Biochemist: The target is ribonuclease P protein component 1 from Euryarchaeota, possibly a single domain of it: MSARKILAVLRSGIIGKEVEVLASPDPSLIGVRGEVIDETRKTLKILRGSKAVVLAKENVVLLIDGLRVDGKLLLGRPEERLKKRYRI

The starting binder is a nanobody: QVQLVESGGGLVQAGGSLRLSCAASGRIDSDGFVGWFRQAPGKEREFVAVVKLSTGITDYAHSVKGRFTISRDNAKNTVYLQMNSLKPEDTAVYYCAVKEANPDAGDWQYWGQGTQVTVSS

In silico complex, binder last:
């Protein structure tokens, strides 16, 4: 059940989704929350109110759609993730 | 304001277990986080585990994953850290902390005084 939902997140565009940082090497980033406004192969840019934050995908664990998503799973562009095989 | 009191630390042999408690006196925002941190002598404080209170979703430092479990008893306003398969490298002062809901980066607002965990080989 949750694996299917996580796969849907990994294989869809996440621009426009609300995300929240659950874990980071920098604990001050835990709880940072906002709408994804840009995505590169290795980063997410999120916006909440007037502030933008750039997150390294490989360094964070995110809450997306009520799911715990390791940011390493989000590495690559959306079209690349459609082609990946995930073992989750 | 919130005050946090850790307990349950002590001396234990390698391979043993301990359960730490973090009792809160005061209201914690349900959309906030409780975390465990630790600091060994001569080292910087490091993240151990976190739970988002509204969802119960957790995460752990790689060094403790599979050995430590964070949990919460809502009725007692208490967060626990179950530490199994303890190693000498886990020796540290353990702190619980609270970060209230805030979408921006920022410091953790409330910290306990810490409880010593010593793991002998």
């Amino acid at each position: 059940m949750s694996a299917r939902k996580i796969l849907a997140v990994l294989r869809s565009g996440i621009i426009g989704k609300e995300v929240e940082v659950l874990a980071s090497p920098d604990p001050s980033l835990i709880g940072v929350r906002g709408e994804v406004i840009d995505e590169t192969r290795k980063t997410l840019k999120i916006l909440r109110g007037s502030k933008a934050v750039v997150l390294a995908k490989e360094n964070v664990v995110l809450l997306i759609d009520g799911l715990r998503v390791d940011g390493k799973l989000l590495l690559g562009r959306p079209e690349e993730r459609l082609k990946k095989r995930y073992r989750i | 304001q919130v005050q946090l009191v850790e307990s349950g630390g002590g001396l234990v042999q390698a391979g043993g277990s301990l359960r730490l408690s973090c009792a809160a006196s005061g209201r914690i925002d349900s959309d906030g986080f409780v975390g465990w941190f630790r600091q060994a002598p001569g080292k910087e404080r490091e993240f151990v585990a976190v739970v988002k209170l509204s969802t119960g979703i957790t995460d752990y430092a790689h060094s403790v994953k599979g050995r430590f479990t964070i949990s919460r008893d809502n009725a007692k306003n208490t967060v626990y850290l179950q530490m199994n398969s303890l190693k000498p490298e886990d020796t540290a002062v353990y702190y619980c902390a609270v970060k209230e809901a805030n979408p921006d980066a920022g410091d953790w607002q409330y910290w306990g005084q810490g409880t010593q965990v010593t793991v002998s080989s």

How does it sit on the target?

Structural biologist: The structures and binding outcomes here are all predictions, with no measurements behind them. Numbering is sequential along each chain, not an antibody scheme.

The binder's Phe33 lies against target Glu20, Ile30 and Gly31, while framework Phe37 and Phe47 cover target Pro27 and Ile30. Binder Asp31, Lys52 and Asp59 form salt bridges with target Arg33, Glu20 and Arg68, respectively. In CDR3, Lys99, Gly106 and Trp108 hydrogen-bond to the target backbone around Pro27 to Ile30.

Biochemist: If we make T58S and G106L in the binder, do we lose affinity?

Structural biologist: No, we gain predicted affinity, and both carry forward. In CDR2, Thr58 only grazes target Leu22 and Arg68, whereas Ser58 makes a backbone hydrogen bond to Arg68. Leu106 trades glycine's backbone hydrogen bond with target Ser28 for packing against it. Either replacement could account for the gain.

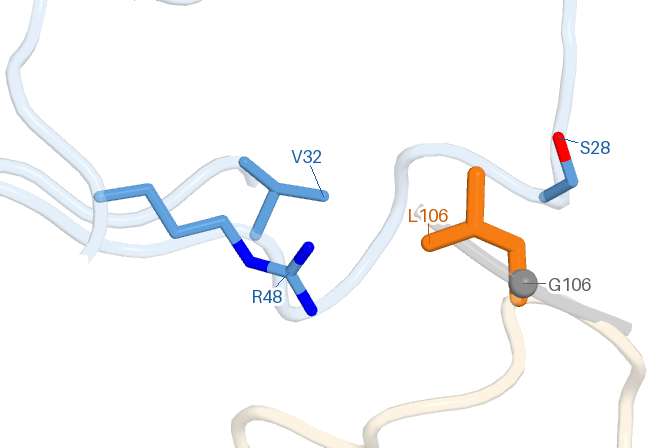
G106L near target Ser28, Val32 and Arg48, with the old residue gray, the new orange and the target's residues blue. These views use one predicted model apiece and draw its polar contacts as dashes; the text counts only contacts that most of the models share.

Biochemist: Should K52R with I57D be avoided?

Structural biologist: In this design, yes: predicted binding drops sharply. In CDR2, Lys52 pairs with target Glu20, and Ile57 rests on target Leu63 and Arg68. The variant has no reliable placement, so lost hydrophobic packing is only a possible cause.

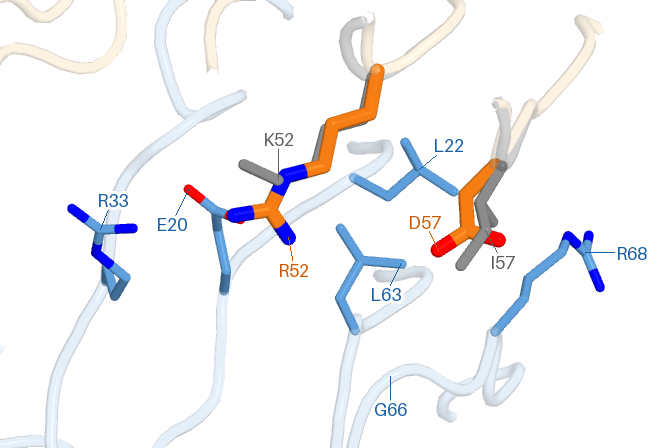
K52R and I57D overlaid on the earlier pose, near target Glu20, Leu63 and Arg68.

Biochemist: Is K52R with P103A stronger or weaker than the running best?

Structural biologist: Much weaker, by prediction. Pro103 in CDR3 makes a backbone hydrogen bond to target Arg48, and alanine might loosen that loop. But the new contacts are uncertain, and Arg52 could equally be responsible.

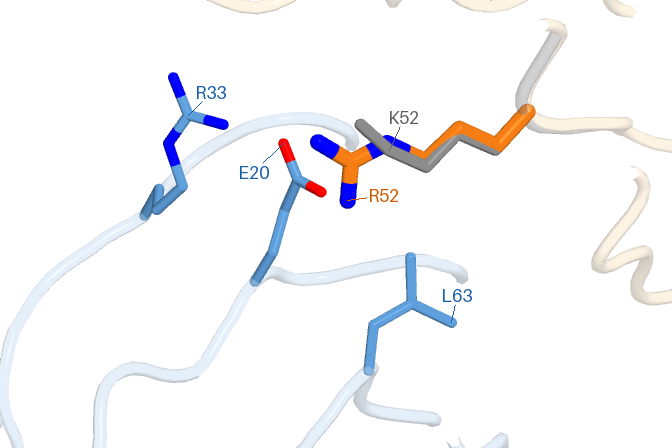
K52R overlaid on the earlier pose, near target Glu20, Arg33 and Leu63.

Biochemist: I wonder whether G32A, K52R and P103A together weaken binding.

Structural biologist: Yes, the modelled binder is far weaker. Gly32 in CDR1 has no stable target contact, and adding a methyl group there fails to restore a convincing binding mode to the previous pair.

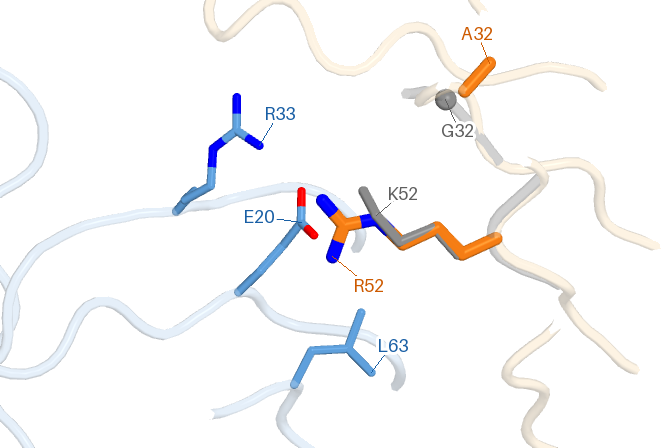
K52R and G32A overlaid on the earlier pose, with target Glu20, Arg33 and Leu63.

Biochemist: Is L106G with W108R better, worse or the same as the running best?

Structural biologist: Better in the prediction, so it becomes the running best. Leu106 touches target Ser28, and Trp108 engages target Pro27 and Ile30; neither Gly106 nor Arg108 keeps a steady contact. The binder shifts, bringing Phe37 onto target Ile30, and Phe47 and Val50 onto target Ala23. Its links from Asp31 to target Arg33, Lys52 to Leu63 and Pro103 to Arg48 disappear. The new seating may outweigh those losses.

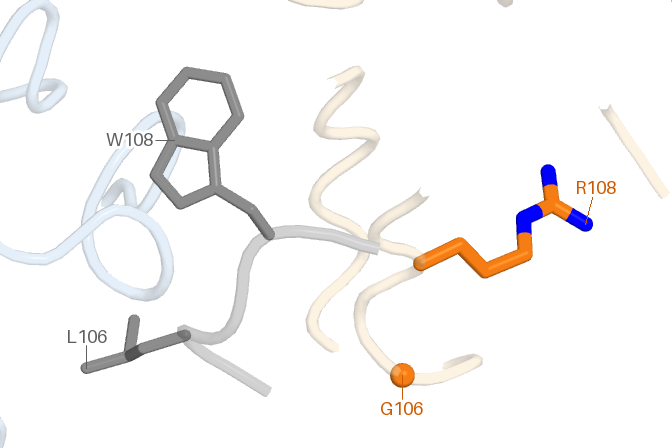
W108R and L106G, with the old binder overlaid on the new pose.

Biochemist: If we now make G32A, K52R and I57D, do we lose affinity?

Structural biologist: No, computed affinity rises, and all three carry forward. Arg52 keeps the salt bridge to target Glu20 without lysine's closeness to the positive target Arg33. Asp57 gives up isoleucine's packing on target Leu63, and position 32 still has no steady contact. Reduced repulsion may help, though no replacement is isolated. All three appear in losing trials before the shift, so their value probably depends on context.

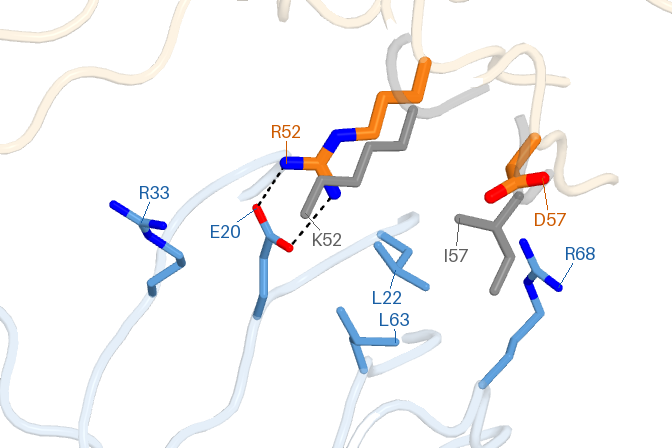
K52R and I57D near target Glu20, Arg33 and Leu63.

Biochemist: Should F33V with R52K be avoided?

Structural biologist: Yes, expected binding falls steeply, with no dependable pose. Phe33 in CDR1 covers target Leu22, Ile30 and Gly31, a patch that valine is probably too short to span. The return to Lys52 may also cost something.

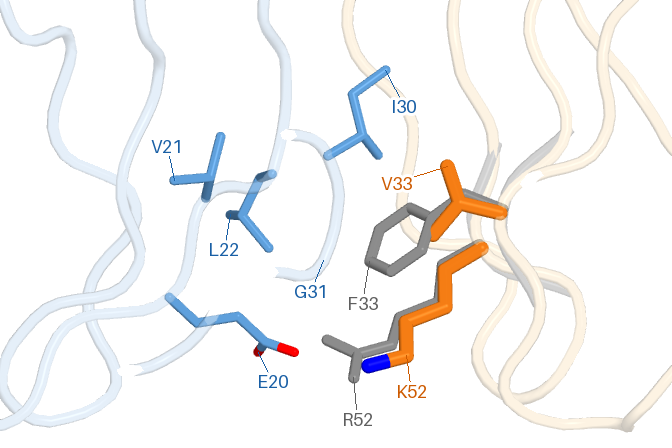
F33V and R52K overlaid on the earlier pose, near target Glu20, Leu22 and Ile30.

Biochemist: Which describes F33L, S58F and A101D together: stronger than the running best, or weaker?

Structural biologist: Far weaker, as modelled, and its placement is uncertain. Leucine removes the ring at 33, phenylalanine adds bulk where Ser58 now lacks a steady contact, and aspartate puts charge where CDR3's Ala101 meets target Gly31. Any of these could hurt.

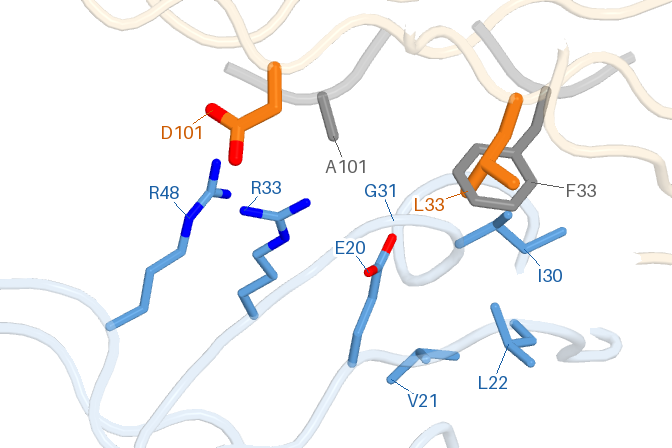
F33L and A101D near target Leu22, Ile30 and Gly31.

Biochemist: Might F33V, T55S and P103A make a weaker binder?

Structural biologist: Yes, much weaker in the prediction, without a trustworthy pose. Thr55 in CDR2 has no lasting contact, and Pro103 only brushes target Arg48. That makes losing Phe33's packing the likeliest cause, though it is never changed alone.

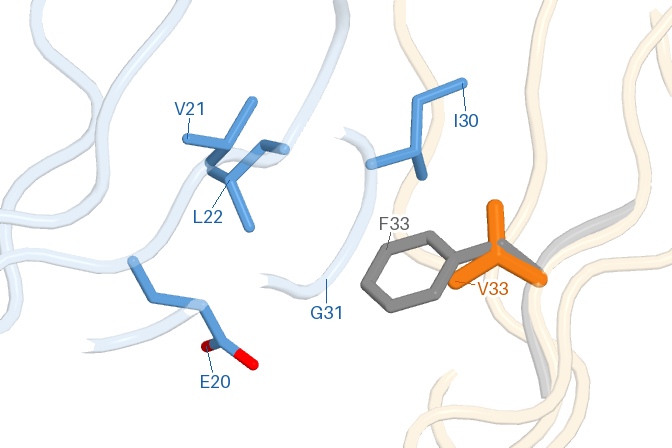
F33V overlaid on the earlier pose, near target Leu22, Ile30 and Gly31.

Biochemist: Is V50I with D107E better, worse or the same?

Structural biologist: Far worse, by prediction. Val50 in CDR2 sits against target Ala23, and Asp107 in CDR3 forms a salt bridge with target Arg48. Both replacements keep the chemistry but add a carbon, suggesting a tight fit at one or both sites. There is no reliable structure to confirm that.

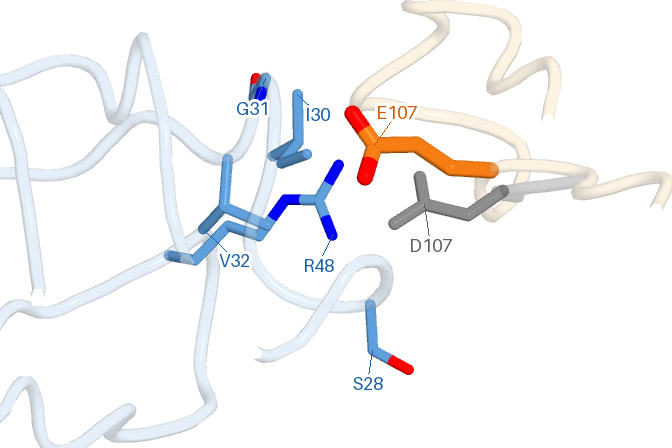
D107E overlaid on the earlier pose, near target Ser28, Val32 and Arg48.

Biochemist: If we make R52A and T55S, do we lose affinity?

Structural biologist: Yes, predicted affinity falls heavily, and no clear pose emerges. Alanine cannot replace arginine's salt bridge to target Glu20, which plausibly matters more than trimming the non-contacting Thr55.

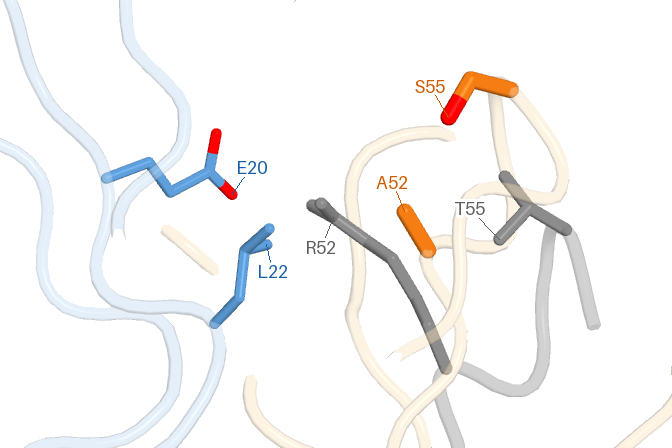
R52A and T55S near target Glu20 and Leu22.

Biochemist: Should D107Y with Q109T be avoided?

Structural biologist: Yes, computed binding drops greatly. Tyrosine removes the charge facing target Arg48. Gln109 in CDR3 rests on target Pro27 and hydrogen-bonds to Ser28, which the shorter threonine may not reach. The variant's own contacts are unresolved.

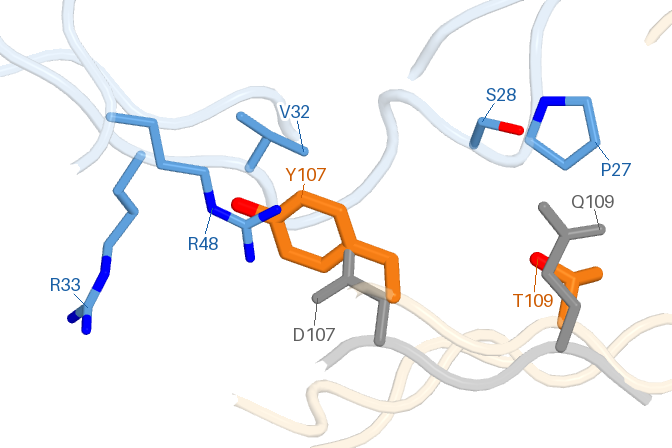
D107Y and Q109T overlaid on the earlier pose, near target Pro27, Ser28 and Arg48.

Biochemist: Is D59E with D107N stronger or weaker than the running best?

Structural biologist: Much weaker, as predicted. In CDR2, Glu59 retains aspartate's packing on target Ala23 and Val61 and its salt bridge to Arg68. Asn107, similar in size to aspartate but neutral, loses the bridge to target Arg48 and scarcely touches it. That points to the charge at 107, without clearing Glu59.

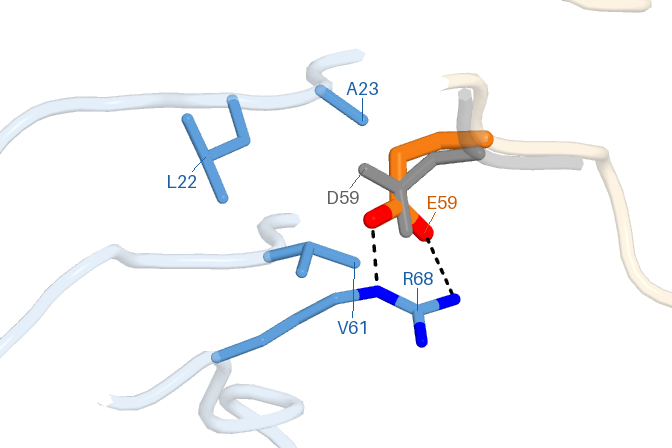
D59E near target Ala23, Val61 and Arg68.

Biochemist: I wonder whether D107Y with Q109H weakens binding.

Structural biologist: Yes, it is expected to be far weaker, and it cannot be placed with confidence. The partner for target Arg48 is gone again, and histidine's ring may not reproduce glutamine's contacts with target Pro27 and Ser28.

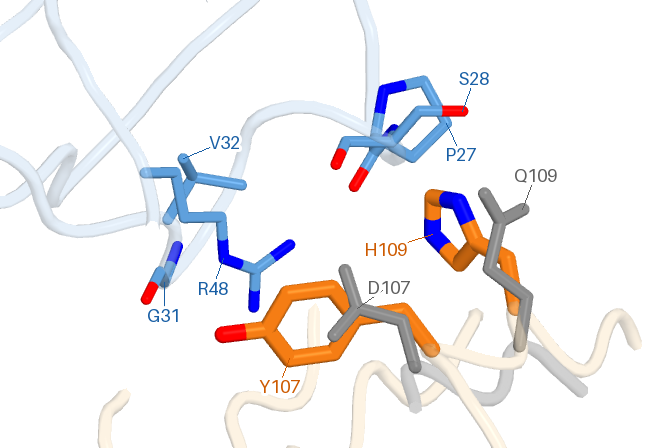
D107Y and Q109H overlaid on the earlier pose, near target Pro27, Ser28 and Arg48.

Biochemist: Are R52K, D57S and N102D together better, worse or the same?

Structural biologist: Worse in the model. Lys52 still pairs with target Glu20, Ser57 gains contact with target Leu63, and CDR3 position 102 only skims target Arg48 either way. Gln109 loses its packing on target Pro27, but binder Phe33, Phe37 and Val50 gain contacts, so the interface gives no clear explanation.

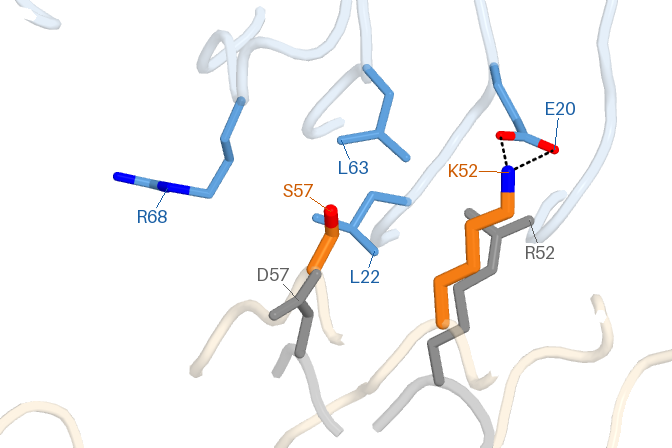
R52K and D57S near target Glu20, Leu63 and Arg68.

Biochemist: If we make P103T and D107L, do we lose affinity?

Structural biologist: Yes, modelled affinity falls sharply, leaving no credible pose. Leucine cannot form Asp107's salt bridge with target Arg48, and replacing Pro103, which grazes the same arginine, may alter the loop.

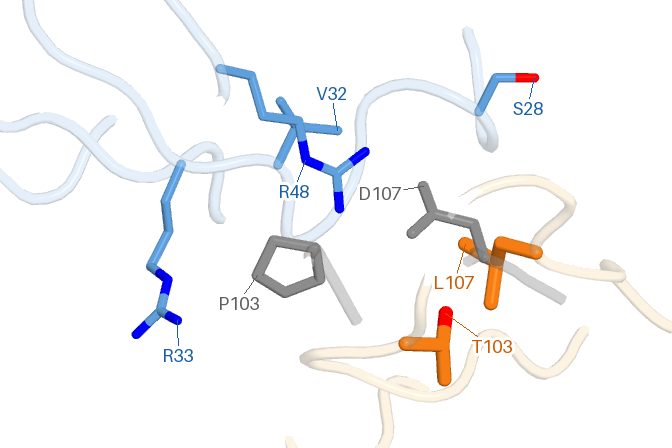
D107L and P103T overlaid on the earlier pose, near target Val32, Arg33 and Arg48.

Biochemist: Which design is best overall?

Structural biologist: The one from the sixth trial, carrying G32A, K52R, I57D, T58S and W108R, with position 106 back to glycine. It has a confidently modelled interface and is predicted to bind far better than the start: QVQLVESGGGLVQAGGSLRLSCAASGRIDSDAFVGWFRQAPGKEREFVAVVRLSTGDSDYAHSVKGRFTISRDNAKNTVYLQMNSLKPEDTAVYYCAVKEANPDAGDRQYWGQGTQVTVSS

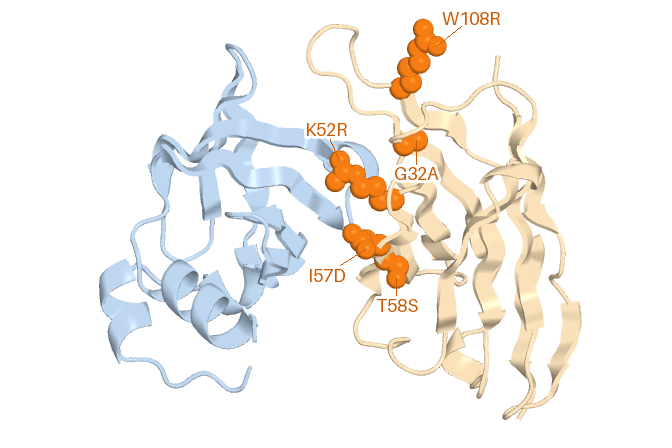
The final complex, with the target pale blue, the binder pale orange and side chains that differ from the start as orange spheres.

Biochemist: What does this target want from a binder?

Structural biologist: The predictions favor hydrophobic packing supported by matched charges. The binder's aromatic Phe33 covers target Leu22, Ile30 and Gly31, with small Ala101 also on Gly31. Binder Phe47 and Val50 meet target Ala23, while Phe37 and Trp111 meet target Pro27. Binder Lys99 and Gln109 supply hydrogen bonds around target Ser28.

For charges, they favor arginine at 52 facing target Glu20, in the shifted pose, and aspartates at 59 and 107 facing target Arg68 and Arg48. They disfavor variants that shrink Phe33, remove the charge at 52 or replace Asp107, even with glutamate or asparagine. Every trial combines replacements, so these preferences for single positions remain inferences.